Side-chain substitutions in a minibinder against 2-haloacid dehalogenase

The target was 2-haloacid dehalogenase from Hyphomicrobiales, with the sequence: MSQNPSIVVFDVGNVLIRWDMHYLYESFFASKEEIDAFTAETGLHDWNLQQDLGRDWAEGIEMLTKAHPGYEKEIRAFRERWHDMVPGVISGTVLIKERLQEMNVPLYAITNFAGDTFRECQERFPTLKQFRDIVISGEEKTVKPGTDIFHILLERNNLEAADCLFVDDTMPNIDAARSIGMHAHHFKSPFGLAEDLRKYGFAI

The starting design was a 69-residue minibinder: GPSPEYLEKLAREAERAYDELEREIERRVGEGSPKARRIQAKLRIRASYVTDAEELLFVTAMLRDRLNR

Structure prediction before any mutation:
Amino acid sequence: MSQNPSIVVFDVGNVLIRWDMHYLYESFFASKEEIDAFTAETGLHDWNLQQDLGRDWAEGIEMLTKAHPGYEKEIRAFRERWHDMVPGVISGTVLIKERLQEMNVPLYAITNFAGDTFRECQERFPTLKQFRDIVISGEEKTVKPGTDIFHILLERNNLEAADCLFVDDTMPNIDAARSIGMHAHHFKSPFGLAEDLRKYGFAI
Amino acid sequence: GPSPEYLEKLAREAERAYDELEREIERRVGEGSPKARRIQAKLRIRASYVTDAEELLFVTAMLRDRLNR
Repeated sequence: MSQNPSIVVFDVGNVLIRWDMHYLYESFFASKEEIDAFTAETGLHDWNLQQDLGRDWAEGIEMLTKAHPGYEKEIRAFRERWHDMVPGVISGTVLIKERLQEMNVPLYAITNFAGDTFRECQERFPTLKQFRDIVISGEEKTVKPGTDIFHILLERNNLEAADCLFVDDTMPNIDAARSIGMHAHHFKSPFGLAEDLRKYGFAI
Repeated sequence: GPSPEYLEKLAREAERAYDELEREIERRVGEGSPKARRIQAKLRIRASYVTDAEELLFVTAMLRDRLNR
């Protein structure tokens, strides 16, 4: 990349908010190992991705409970107690975001999320409303690391990929953003993000 | 990974930095600073979501910078 980005595009999950299925399932199972066995047996991660792709919660829950009737209570809890999987924001990232806003840096988001649960998160954490635009996979029916979702953001907002720094915690999503000409930061901590932002010339 | 001694030293450093900031904020709140009052509330909320000493140091440094701007 021969030029510095002037725009920041955030992922949400495990960049701005802390998200993990284990936070919910601690109330159902005695150990991490039992939770991992439950999620593996039900294919819960792949099942959840379908809601990120736009499948209705009622449909998804009916399908999984039919396949795993002994886990009906645990599966229904995924939606009924969805917010237990989000204990809070990642405070360091939120403070970086607020500093970028103070500097009038254009901020956008691209998130793999079901539309309704994302909107509920915006009510819990108003900072998630403070973007120029948010592309939500469940509303667009396409997910990272597919490149269509990045193009939706760029085209809808008349952005050049080379002007954007994409921040995401998963390497396949970083690879996808780079493949279409965006700058990208593989998020591991607010410290690392701040360091990269400074290298790009942001006064963080 | 990092040694237990390193992690304990880092935790003490983070606690000292947090306590120092909290005392400075309390002093400015006592002097009537509305900005310090807003930062006091934010520090309490942001620290409640922190999960390790490195993040606490980072959050504390960011809010100290904001207080002094």

All structures and changes in binding were computed predictions, not laboratory measurements.

The first variant, Tyr49His/Arg69Gln, was predicted to bind far more weakly than the starting design, which remained the template. In helix 2, His49 kept the tyrosine's contacts with target Arg18, Gly88 and Val89. At the C-terminus, neutral Gln69 lost the salt bridge to target Glu102 and most contact with Arg99, a plausible but unisolated cause.

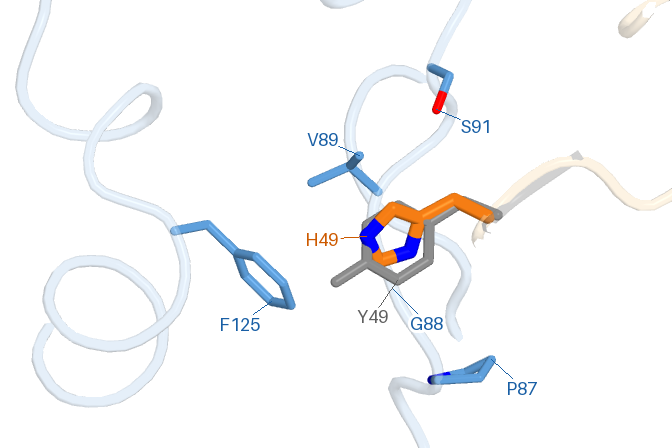
Tyr49His near target Gly88, Val89 and Ser91, with the old side chain in gray, the new one in orange and target residues in blue. Dashes in these pictures mark polar contacts in a single prediction; the text counts only contacts that most of the models share.

With Leu57Arg/Leu63Arg in helix 3, computed binding went down sharply. Leu57 had made no lasting target contact, whereas Leu63 had rested against target Leu95. The variant could not be placed reliably, so a penalty for bringing charge to this nonpolar contact was only an inference.

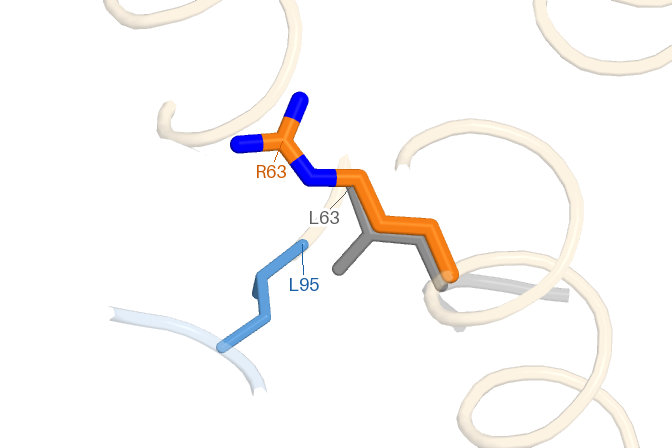
Leu63Arg beside target Leu95.

Arg46Leu/Phe58Ala also lowered computed binding greatly and left the binder's position uncertain. Arg46, in helix 2, had formed a backbone hydrogen bond with target Ser91 and a salt bridge with Glu98. Phe58, in helix 3, had covered target Gly92, Ile96, Pro190, Phe191 and Ala194. Losing either the charge or the ring could have been responsible.

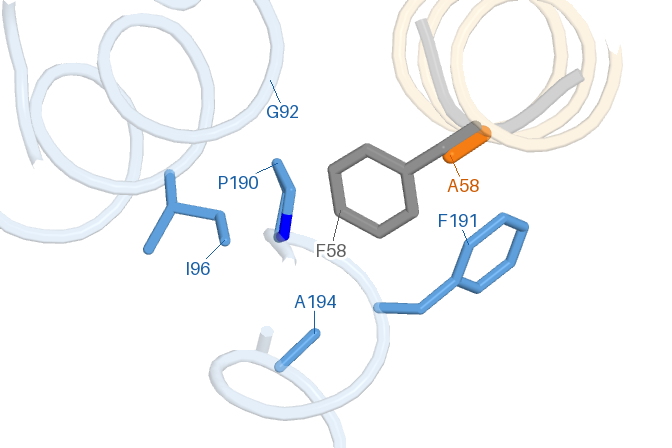
Phe58Ala, overlaid on the template's pose, among target Ile96, Pro190 and Phe191.

Val59Tyr/Arg66Leu, in helix 3, was predicted to bind much more weakly, and gave no dependable complex. Val59 had lain against target Ser91 and Leu95, where tyrosine may have been too bulky. Leucine, meanwhile, could not reproduce the salt bridge from Arg66 to target Glu98.

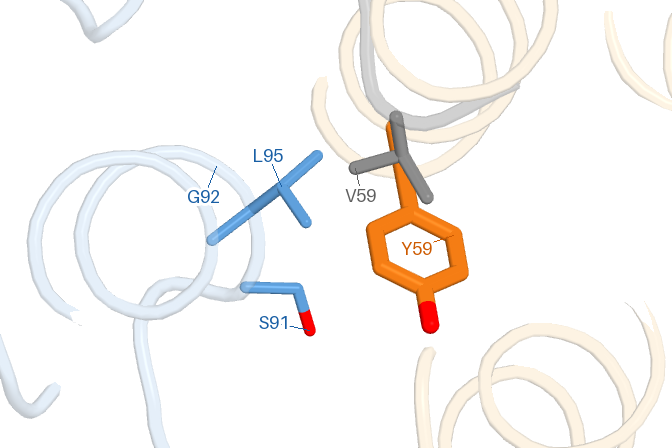
Val59Tyr near target Ser91, Gly92 and Leu95.

Glu54Ile/Phe58Leu, in the same helix, sent computed binding far down, with no reliable placement. Glu54 had only grazed target Phe191. The likelier cause was that leucine covered the target's nonpolar patch less well than the broad ring of Phe58, although the substitutions were not separated.

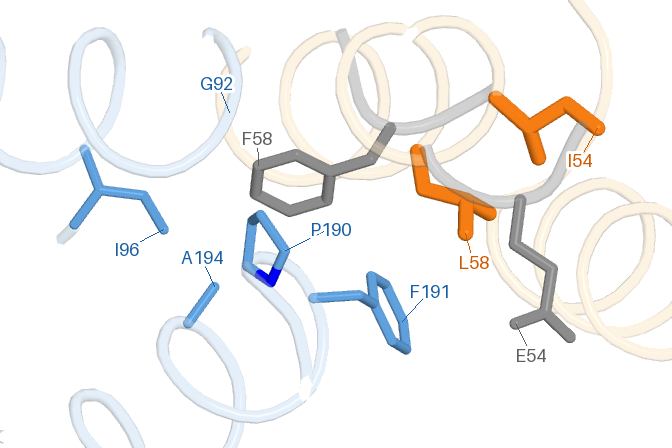
Glu54Ile/Phe58Leu near target Ile96, Pro190 and Phe191.

For Arg46Thr/Glu55Ile, predicted binding was again far weaker and the arrangement uncertain. Glu55, in helix 3, had paired with target Arg18 and hydrogen-bonded to the backbone of Ser91 and Gly92. An isoleucine side chain can do neither, and Thr46 lacked the charge to pair with target Glu98, so both may have contributed.

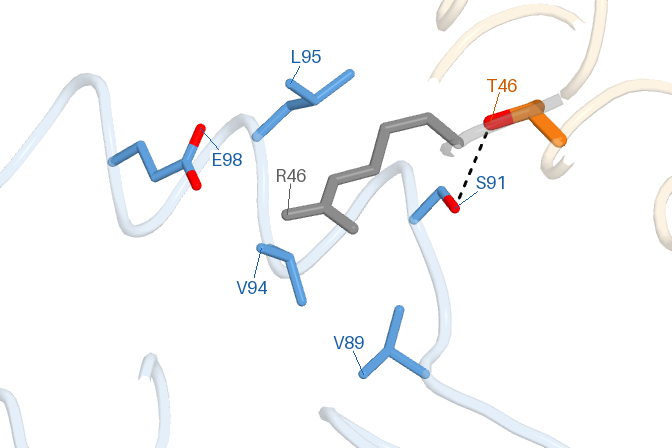
Arg46Thr near target Ser91, Leu95 and Glu98.

Phe58His/Arg69His produced a large fall in computed binding and no trustworthy structure. Histidine is more polar than phenylalanine and, unlike arginine, mostly uncharged. It probably suited neither the patch around target Phe191 nor the pairing with target Glu102.

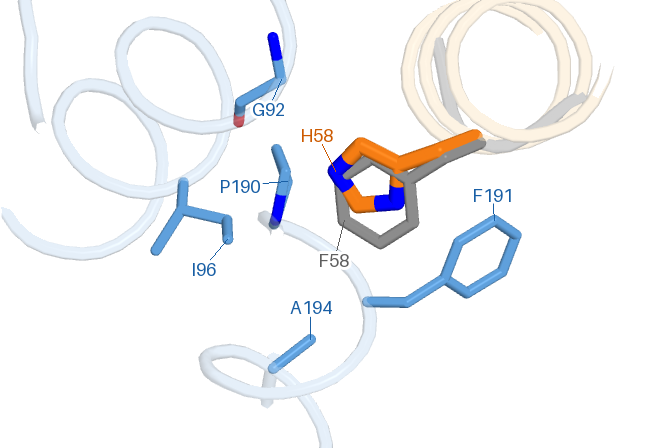
Phe58His, overlaid on the template's pose, among target Ile96, Pro190 and Phe191.

Lys42Met/Tyr49Arg, in helix 2, was predicted to bind far more weakly. Met42 lost the salt bridge to target Glu98. Arg49 gave up the tyrosine's fit against target Gly88 and Val89 and only brushed Arg18, Pro87 and Ser91, while binder Thr51 lost its packing against Arg18. Repulsion between the two arginines may have added to these losses.

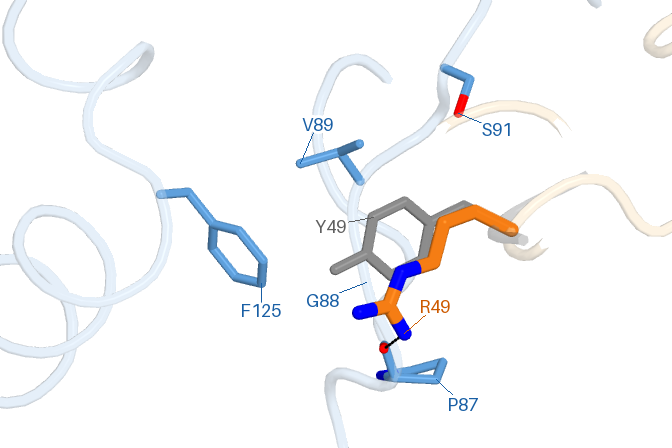
Tyr49Arg near target Pro87, Gly88 and Val89.

Met62Ile alone, in helix 3, drove computed binding steeply down. The flexible methionine had nestled against target Leu95 and Ile96, and the variant could not be positioned with confidence. Since isoleucine is also hydrophobic, its shorter, β-branched shape was the probable difficulty.

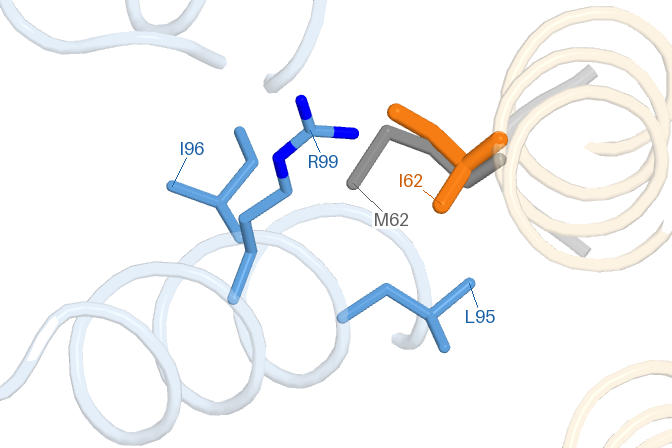
Met62Ile beside target Leu95, Ile96 and Arg99.

With Val50Pro/Phe58His, computed binding was much lower and the complex unresolved. Val50, in the loop between helices 2 and 3, had scarcely reached target Ser91. Proline may have distorted that loop, while histidine again brought polarity to the nonpolar site of Phe58.

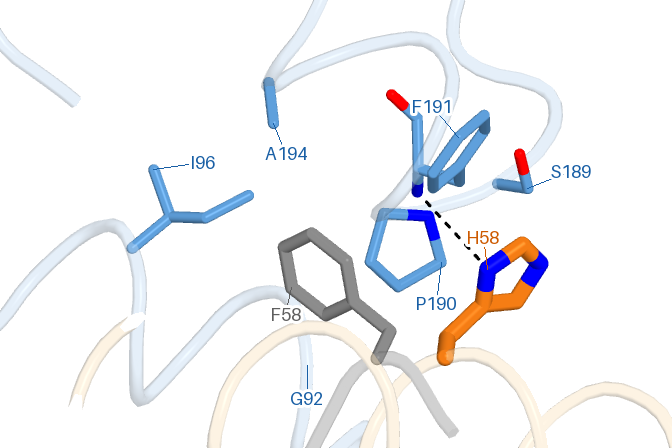
Phe58His near target Gly92, Ile96 and Phe191.

Thr51Val/Arg66Lys was predicted to bind more tightly than the starting design and became the template. Val51, in the loop, lay against target Arg18 as threonine had. Lys66 traded the salt bridge with target Glu98 for marginal contact with Glu98 and Glu102. Binder Lys42 also lost its bridge, and Arg46 shifted its packing from target Ser91 to Leu95. These contacts did not readily explain the gain.

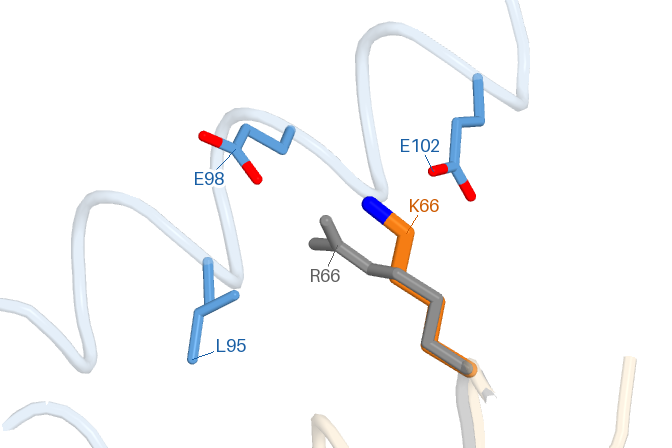
Arg66Lys near target Leu95, Glu98 and Glu102.

Glu54Asp lowered computed binding and was not retained. The charge was conserved, but the shorter side chain lost the glutamate's faint contacts with target Ser189 and Phe191, suggesting that reach mattered even at this edge of the interface.

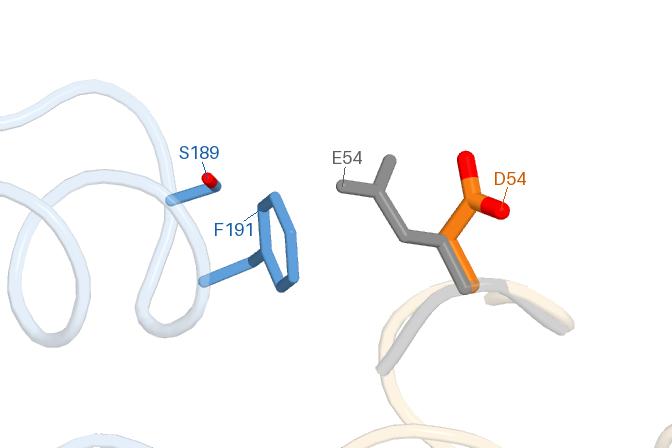
Glu54Asp near target Ser189 and Phe191.

Val59Ile/Leu63Thr was also predicted to bind more weakly than the template. Ile59 kept the contacts with target Ser91 and Leu95, but the small, polar Thr63 left Leu95 and merely skimmed Arg99. Among other shifts, binder Met62 parted from target Ile96. Reduced hydrophobic coverage may have outweighed the return of the binder's Lys42 salt bridge.

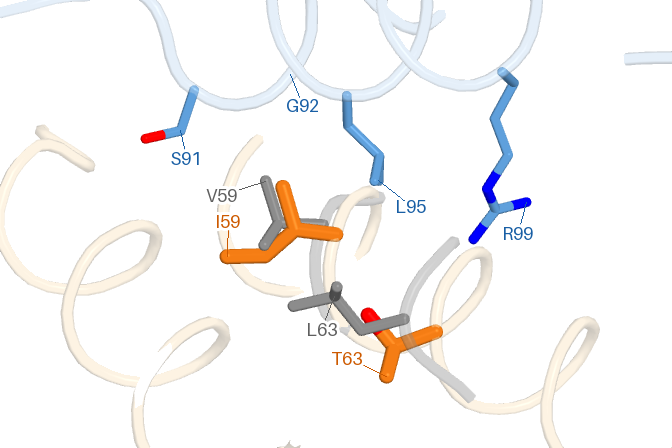
Val59Ile/Leu63Thr near target Ser91, Leu95 and Arg99.

With Arg46Tyr, computed binding went up, and the variant became the template. Tyrosine kept the backbone hydrogen bond to target Ser91, extended the packing from Leu95 to Ser91 and Val94, and replaced the salt bridge to Glu98 with a hydrogen bond. Binder Lys42 regained its bridge to that glutamate. A ring tipped with a hydroxyl apparently suited this nonpolar surface bordered by an acid.

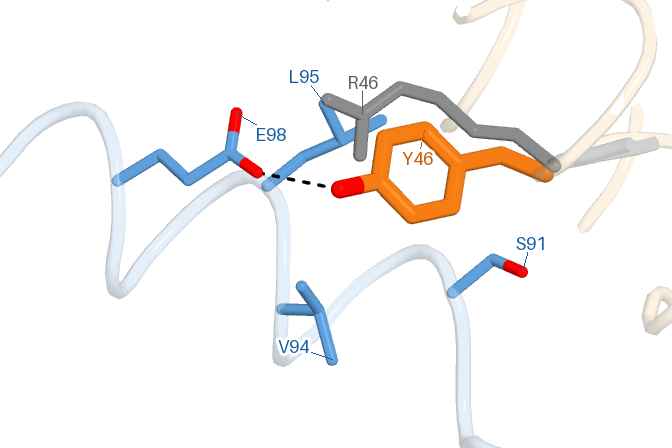
Arg46Tyr near target Ser91, Val94, Leu95 and Glu98.

Ile45Leu/Thr60Val, in helices 2 and 3 respectively, was predicted to bind more tightly and was carried forward. Neither position made persistent target contact before or after, and binder Glu55 lost its hydrogen bonds to the backbone of target Ser91 and Gly92. The contacts therefore offered no explanation, although better packing within the binder was a possibility.

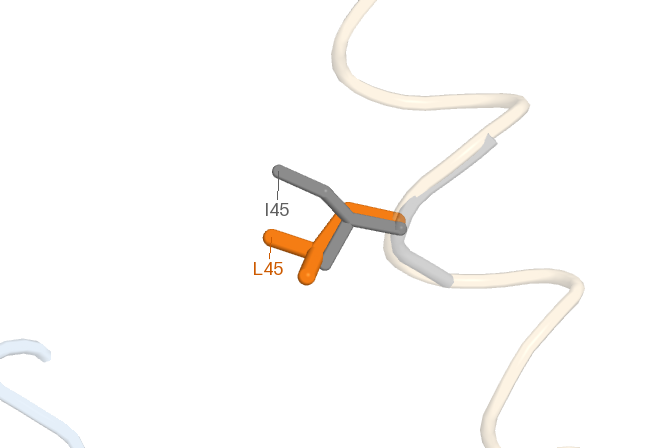
Ile45Leu, with no target residue close enough to be drawn.

Tyr46Phe/Glu55Phe brought computed binding far below that of the template, and no reliable complex emerged. It removed both the hydroxyl suited to target Glu98 and the carboxylate paired with target Arg18. Aromatic bulk seemingly could not replace one or both of these polar interactions.

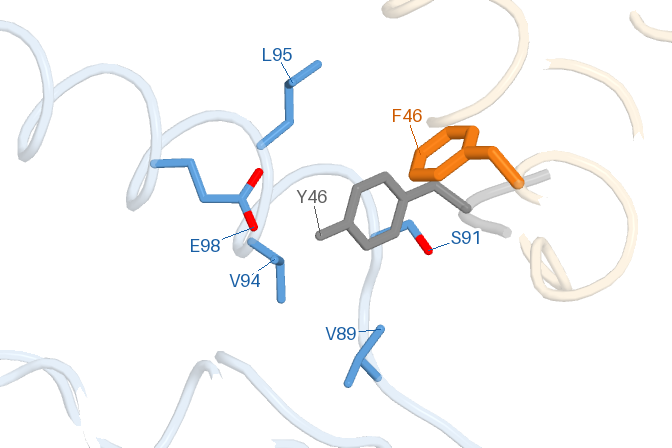
Tyr46Phe near target Val94, Leu95 and Glu98.

Phe58Leu/Arg69Ala was likewise predicted to bind much more weakly. Of the patch that phenylalanine had covered, Leu58 reached only target Pro190, and Ala69 lost contact with target Arg99 and Glu102. Binder Glu54 settled against target Phe191 and binder Glu55 recovered its hydrogen bonds, but these gains apparently did not compensate.

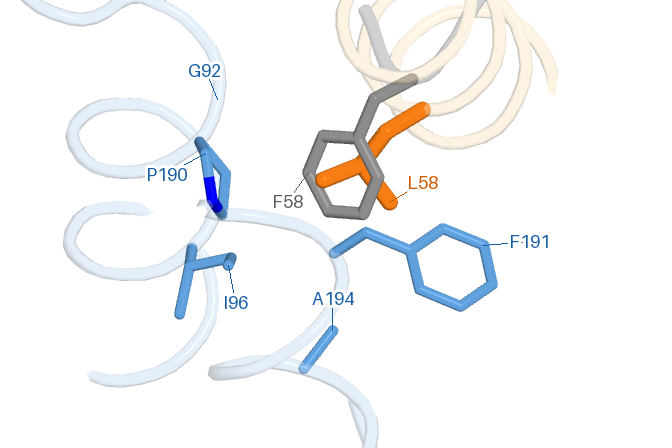
Phe58Leu among target Ile96, Pro190, Phe191 and Ala194.

The best design overall combined Ile45Leu/Arg46Tyr/Thr51Val/Thr60Val/Arg66Lys. It had a confidently modelled interface and was predicted to bind far more tightly than the starting design. Its sequence was: GPSPEYLEKLAREAERAYDELEREIERRVGEGSPKARRIQAKLRLYASYVVDAEELLFVVAMLRDKLNR

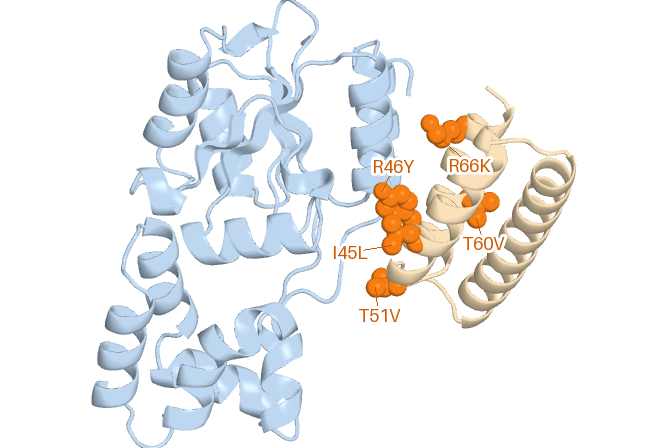
The final complex, with the target in pale blue, the binder in pale orange and side chains that differ from the start as orange spheres.

Taken together, the predictions favored a hydrophobic face on binder helix 3, with Phe58 covering target Gly92, Ile96, Pro190, Phe191 and Ala194, and with Val59, Met62 and Leu63 gathered around target Leu95. On helix 2, they favored Tyr46, which joined nonpolar packing to a hydrogen bond with target Glu98, and Tyr49 against target Gly88 and Val89. Complementary charges bordered this core, pairing binder Glu55 with target Arg18, Lys42 with target Glu98, and Lys66 and Arg69 with target Glu102.

Single substitutions gave the clearest predicted preferences: tyrosine over arginine at binder position 46, glutamate over aspartate at 54, and methionine over isoleucine at 62. Paired substitutions, in which responsibility could not be assigned, argued against smaller or more polar residues at 58, a bulky one at 59, polar or charged ones at 63, replacing Tyr49, and removing the charge at 55 or 69.